# Fitting a minibinder to a Pseudomonas immunity protein

The surface this binder covers is a mostly helical face of an Immunity protein 30 domain-containing protein from Pseudomonas, where nonpolar side chains lie beside charged ones. The binder is a small helical protein of 65 residues.

Target sequence: MKSDALTDTLLKLENAFNDSGEGAVRRIDACIAEVAQLADPASIGPLLSLLDDEAEYDVVMYSLIHAAEHFADPVYVPALLAALPGLLEHSPRWAQVLFTRVLNSEPARLEMVRALREAAAAVKAAALELANSINQQSPEFLAKTMVILVAAQPAA

Starting binder: SLLKKIAKKNKEVFAKEYNGDIGAFTSEMVKIFKEQPEYTAKEIEELMEEIQSEKFKEYLKKLNS

Backbone model:
């Protein structure tokens, strides 16, 4: 049976998440590092899919985020957008963390605006939901969220 | 300025912001920006930052007096 290195390494990471107990953080971090060493953009979606609002170890969640964010904005931001509908369904706390981190980086925010104009309806809807949630909680973000709200409007 | 022109034309919209109804204000501003597609993302950001400035808040006081 043939498997590529990314598939095998992601399976190892998923198994490490299921192997709780002493040393779990070190084992998971080592697996995340192995995924990151492949430098394969196809890893971004799978890495983000492992985010979990109920996670025992927030430090591991940030390791996942940092591994995904290591890619340049034109690679990372479209991949994050594609993942947003699933993230909102399964890990809305982490979806908001990721989205806010993009808003706080002007280059990433502008890339998100660009990518949203051509995005699928479900992706636009997810971005609208997150931007509106942030506006309810943190009105100081309004200038940053307004450009997202405009870009994510459905086509006429 | 452009912002003062928008504010004069849309006094009820800006009254929502002045009264703290950010959700309603935001919805109306999205409509305004969508109807004027020539606005770039940077221009929208700059206009929204100006809206939150003390200078513009004082202008709105005068406009509503």
């Amino acid at each position: 049976m043939k498997s590529d290195a990314l598939t095998d390494t992601l399976l190892k990471l998923e198994n490490a998440f299921n192997d709780s107990g002493e040393g779990a953080v070190r084992r998971i971090d080592a697996c995340i590092a192995e995924v990151a060493q492949l430098a394969d953009p196809a890893s971004i979606g799978p890495l983000l899919s492992l985010l979990d609002d109920e996670a025992e170890y927030d430090v591991v969640m940030y390791s996942l985020i940092h591994a995904a964010e290591h890619f340049a904005d034109p690679v990372y931001v479209p991949a994050l957008l594609a993942a947003l509908p699933g993230l909102l369904e399964h890990s809305p706390r982490w979806a908001q963390v990721l989205f806010t981190r993009v808003l706080n980086s002007e280059p990433a925010r502008l890339e998100m605006v660009r990518a949203l104009r051509e995005a699928a309806a479900a992706v636009k809807a997810a971005a609208l939901e997150l931007a509106n949630s942030i506006n309810q909680q943190s009105p100081e973000f309004l200038a940053k969220t307004m450009v997202i709200l405009v870009a994510a409007q459905p086509a006429a | 300025s452009l912002l003062k022109k928008i504010a004069k034309k849309n006094k009820e919209v800006f009254a929502k912001e002045y009264n703290g109804d950010i959700g309603a204000f935001t919805s109306e501003m999205v409509k305004i920006f969508k109807e004027q597609p020539e606005y770039t993302a940077k221009e929208i950001e700059e206009l929204m930052e100006e809206i939150q400035s003390e200078k513009f808040k004082e202008y709105l006081k005068k406009l509503n007096s």

All structures and outcomes here are computed by a prediction model, and real binding may differ. Each round makes two swaps in the running best and is compared with it. Residues numbered above 100 belong to the target, and the rest to the binder.

## Helices 3 and 4 against the target's face

Is the E45Y, E49F variant a weaker or stronger partner for the target? Weaker, the model predicts, so the starting design stays. E45, in binder helix 4, forms a salt bridge with the target's R109 and rests on V147, though it sits near the like-charged E106. Y45 lies against R109, A143 and K144 but cannot pair charges, a plausible cost. F49 only grazes A143, as E49 did.

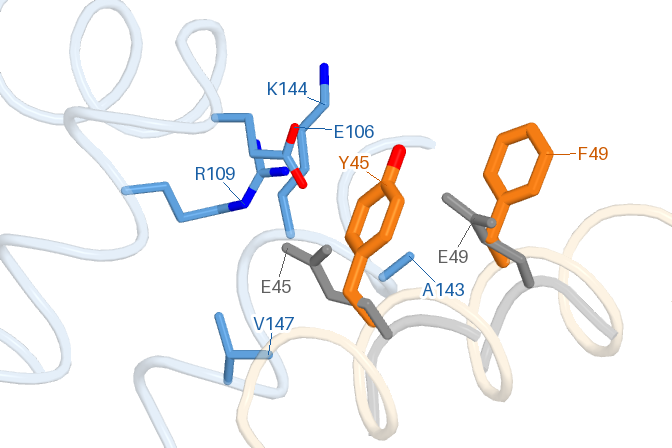
E45Y and E49F near E106, R109, A143, K144 and V147, with old side chains gray, new ones orange and target residues blue. Throughout, dashed lines are the polar contacts of just the one model drawn; some don't hold up in repeat predictions, and the text doesn't count them.

In what direction, if any, would T26S with A41D move binding? Upward, by prediction, and this becomes the running best. In helix 3, T26 rested on the target's M146, while the smaller S26 only brushes it and its neighbours. In helix 4, A41 lay against V147, and D41 makes a salt bridge with R117. That charge pair is the likelier source of the gain, though neither swap is tested alone.

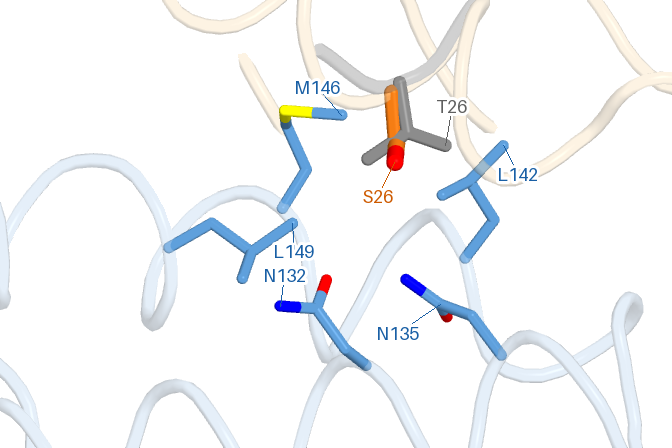
T26S beside N132, N135, L142, M146 and L149.

Suppose F25N and E45R were introduced. What would happen to binding? It is predicted to weaken greatly, and the model cannot place the binder with confidence. F25, in helix 3, had covered the target's L142, a job that suits polar asparagine poorly. R45 would set a positive charge beside R109, probably turning attraction into repulsion.

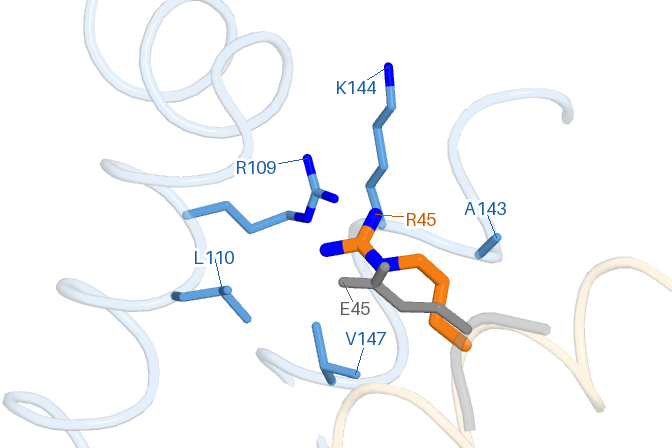
E45R laid onto the earlier pose, near R109, L110, A143, K144 and V147.

Does S26Y with Q52N make a weaker or stronger partner? Apparently neither, in the model, so the running best stands. Q52, in helix 4, had hydrogen-bonded to the backbone of the target's P139. Neither N52 nor Y26 keeps a steady contact, but the binder sits in a different pose, so the tie says little about that bond's value in the original one.

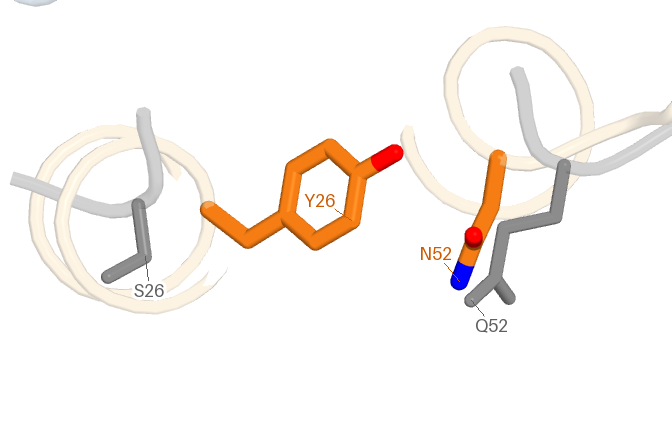
Q52N and S26Y, with the old binder laid onto the new pose and no target residue close enough to draw.

## Helix 4 and its charged and nonpolar partners

Which way would K42L with E45D move binding? Steeply downward, the model expects, with no reliable placement. Leucine cannot replace the salt bridge from K42 to the target's E106. D45 keeps the negative charge but is one carbon shorter, and may fall short of R109. Both neighbouring charge pairs could be lost together.

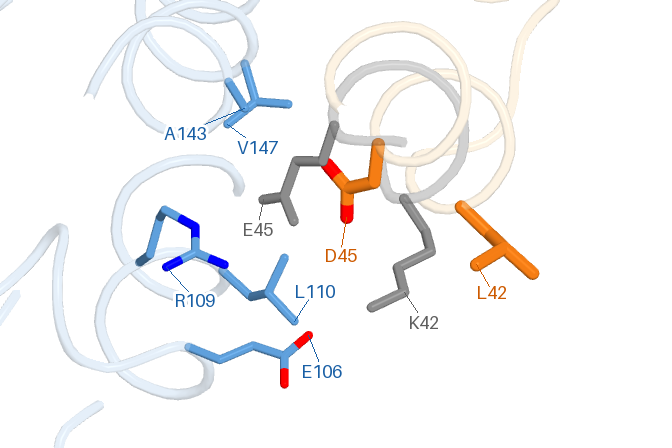
E45D and K42L laid onto the earlier pose, near E106, R109, L110, A143 and V147.

What would happen if E49R and Q52E went in? Predicted binding falls sharply, and the binder's position becomes uncertain. E49 had only skimmed the target's A143. Glutamate at 52 has glutamine's shape but cannot donate a hydrogen bond to the P139 backbone, and its charge may be unwelcome near the target's E140.

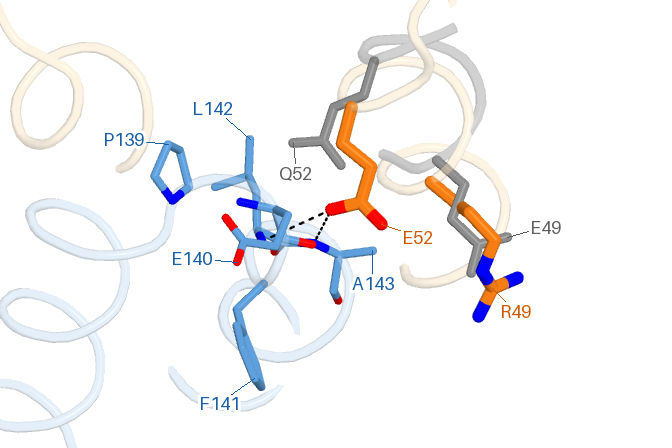
Q52E and E49R near P139, E140, F141, L142 and A143.

Is the D41L, E45W variant a weaker or stronger partner? Much weaker, it appears from the prediction, which finds no convincing pose. These swaps remove the acids that pair with the target's R117 and R109. Added hydrophobic bulk seems a poor substitute beside those arginines.

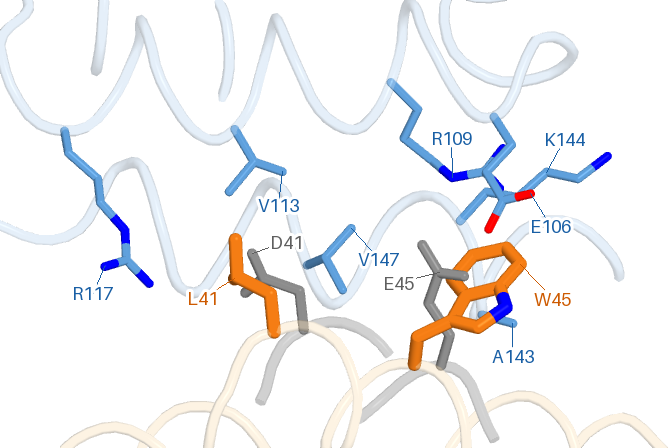
E45W and D41L near R109, V113, R117, A143 and V147.

Where would D41N with M48A take binding? Far downward, as computed. N41 still hydrogen-bonds to the target's R117, but without the charge pairing. M48 had stretched across L142, A143 and M146, whereas A48 reaches only A143. A softer polar link and a gap in the nonpolar packing could both contribute.

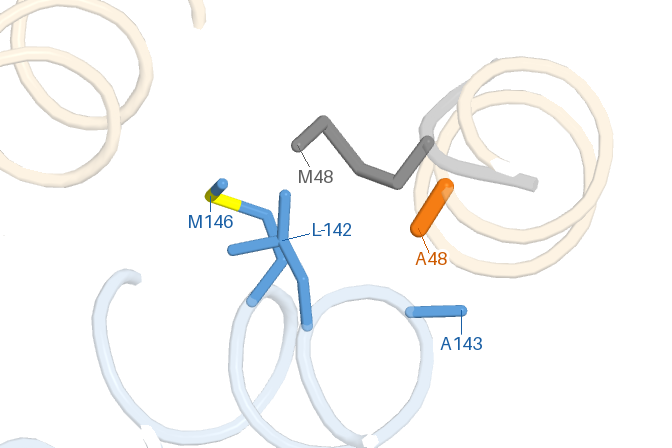
M48A beside L142, A143 and M146.

Suppose the binder took I44V and M48I. How would binding respond? It would probably weaken a great deal, and the model settles on no trustworthy pose. I44 had nestled against the target's M146 and V147, and valine is a carbon smaller. Isoleucine at 48 branches close to the backbone and may lack methionine's flexible reach. Staying hydrophobic is apparently not enough.

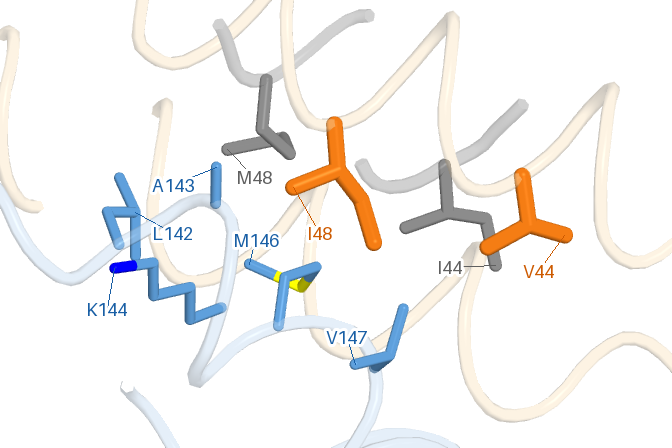
M48I and I44V laid onto the earlier pose, near L142, A143, M146 and V147.

## Helix 3 along the target's M146 and Q153

Do I22H and F33Y, both in helix 3, make a weaker or stronger partner? A far weaker one, by prediction. H22 grazes the target's N135 much as I22 did, and Y33 keeps the contacts F33 had with M146 and V150, though the pose shifts. The contacts leave the loss unexplained, but a hydroxyl may be awkward in such nonpolar surroundings.

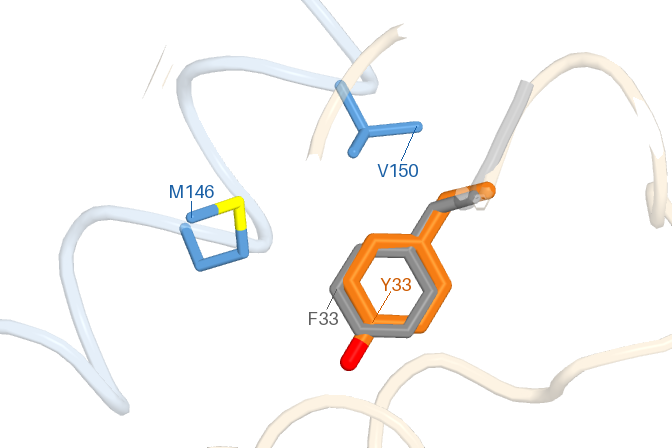
F33Y against M146 and V150.

In what direction would V30M with Q52E move binding? Strongly downward, the model suggests, leaving the binder without a dependable position. Compact V30 had fitted against the target's L149 and Q153, where methionine may be too long. Q52E again removes the donor for the P139 backbone, so V30M cannot be judged separately.

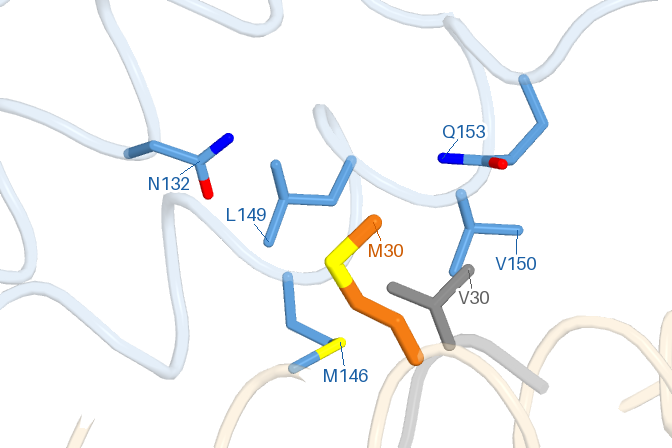
V30M laid onto the earlier pose, near M146, L149, V150 and Q153.

What would V30I and K34R do to binding? It is expected to weaken. I30 touches the target's L149 and Q153 just as V30 did. R34 keeps the contact of K34 with Q153 and adds a hydrogen bond to the P154 backbone, while I22 settles against N135. These added contacts do not account for the decline.

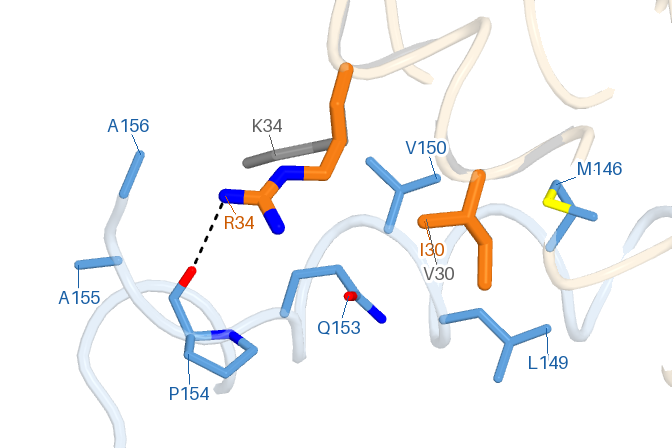
V30I and K34R near L149, V150, Q153 and P154.

## The rim around the target's L142 and R117

Is the I22W, D41W variant a weaker or stronger partner? Weaker, according to the model. W22 lies against the target's N135, P139 and L142, where I22 had only light contact nearby. W41 spreads over V113, V147, V150 and A151 but gives up the salt bridge to R117. The broader packing may not repay that lost charge pair.

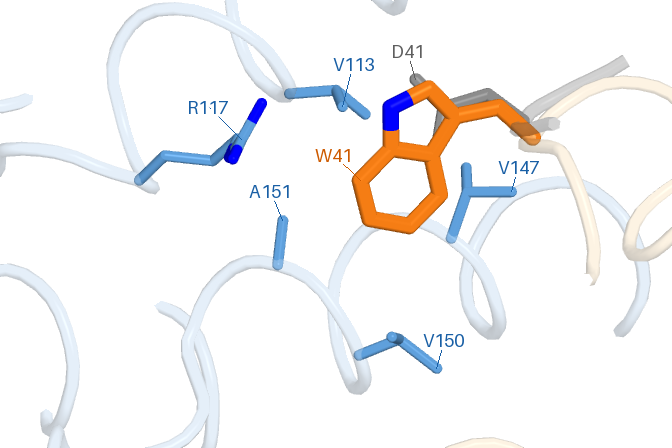
D41W among V113, R117, V147, V150 and A151.

Which way would F25L with Q52Y send binding? A long way down, in the prediction. L25 only brushes the target's L142, which F25 had covered, although I22 now packs there. Y52 skims P139 and L142 without glutamine's backbone hydrogen bond. Both new side chains seem to fit more loosely.

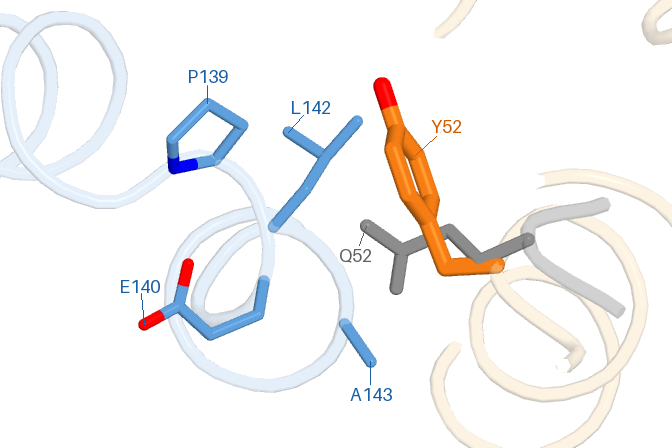
Q52Y near P139, E140, L142 and A143.

Suppose F25Q and E45G were introduced. What becomes of binding? It is predicted to drop steeply. The pose shifts, and Q25 has no steady contact where F25 met the target's L142. G45 hardly reaches A143 and V147 and offers R109 no charge. Glycine may also loosen helix 4.

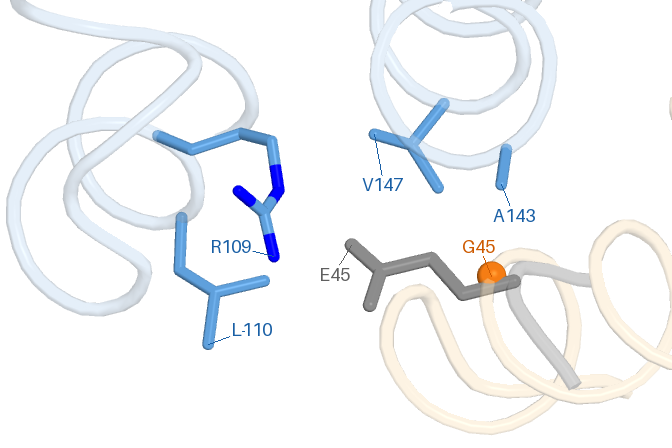
E45G near R109, L110, A143 and V147.

Does E17F with Q36K make a weaker or stronger partner? Stronger, the model predicts, and it becomes the running best. E17, in helix 2, had no steady contact, but F17 packs against the target's L142, taking over from F25, while I22 comes to rest on N135. Loop position 36 makes no lasting contact before or after. The new ring on a nonpolar leucine is the likelier cause, though it is not tested alone.

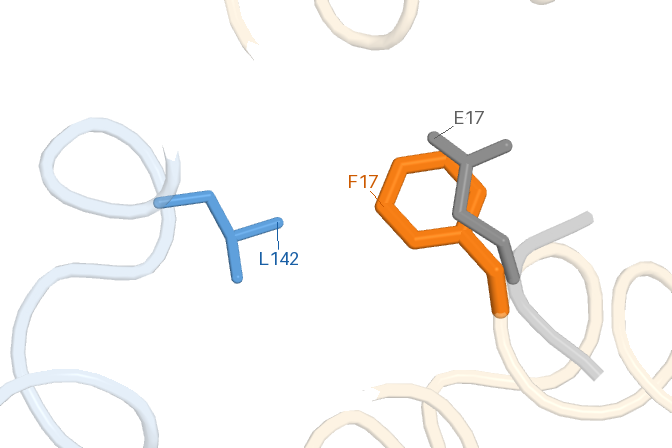
E17F beside L142.

In what direction would P37E with M48F move binding? Sharply downward, as modelled, so the running best stays. Neither residue at loop position 37 holds on to the target. F48 meets L142, A143 and M146 just as M48 did, while E49 loses its contact with A143. This explains little, but a rigid ring may fit less well, or losing proline may loosen the loop.

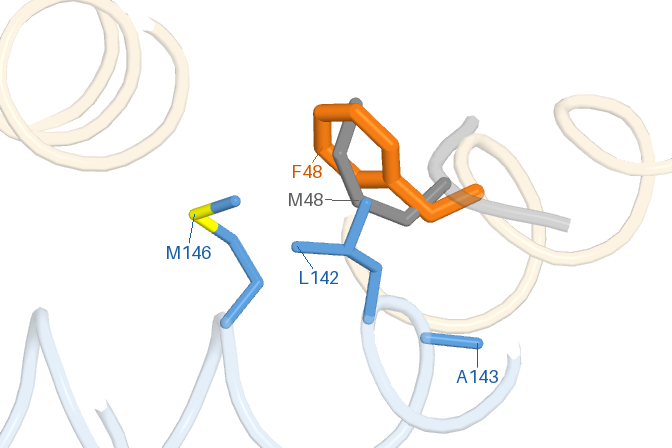
M48F against L142, A143 and M146.

## The interface as a whole

The best design overall carries T26S, A41D, E17F and Q36K. Its interface is modelled with confidence, and it is predicted to bind far better than the start.

Final binder: SLLKKIAKKNKEVFAKFYNGDIGAFSSEMVKIFKEKPEYTDKEIEELMEEIQSEKFKEYLKKLNS

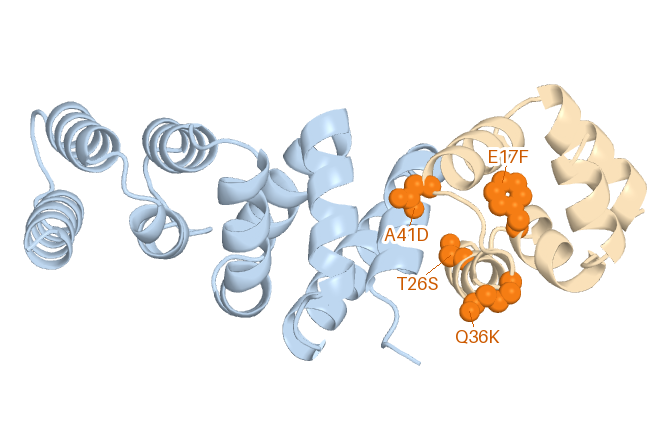
The final complex, with the target pale blue, the binder pale orange and side chains that differ from the start as orange spheres.

Because the swaps come in pairs, each single preference is an inference. The predictions favor a closely fitted nonpolar centre: binder M29, V30, F33, I44 and flexible M48 over the target's stretch from L142 to V150, with the aromatic F17 on L142. At the edges they favor acids for the target's arginines, D41 for R117 and the longer E45 for R109, and a hydrogen-bond donor, Q52, for the P139 backbone. Small S26 suits this pose, and I22 and K34 rest at the rim on N135 and Q153.

The predictions argue against trading those acids for neutral or positive side chains, shortening E45, putting an acid at 52, or replacing F25 with something smaller or polar. They also caution against reshaping the central side chains, since even conservative swaps there, and variants that add contacts at the rim, come with weaker predicted binding.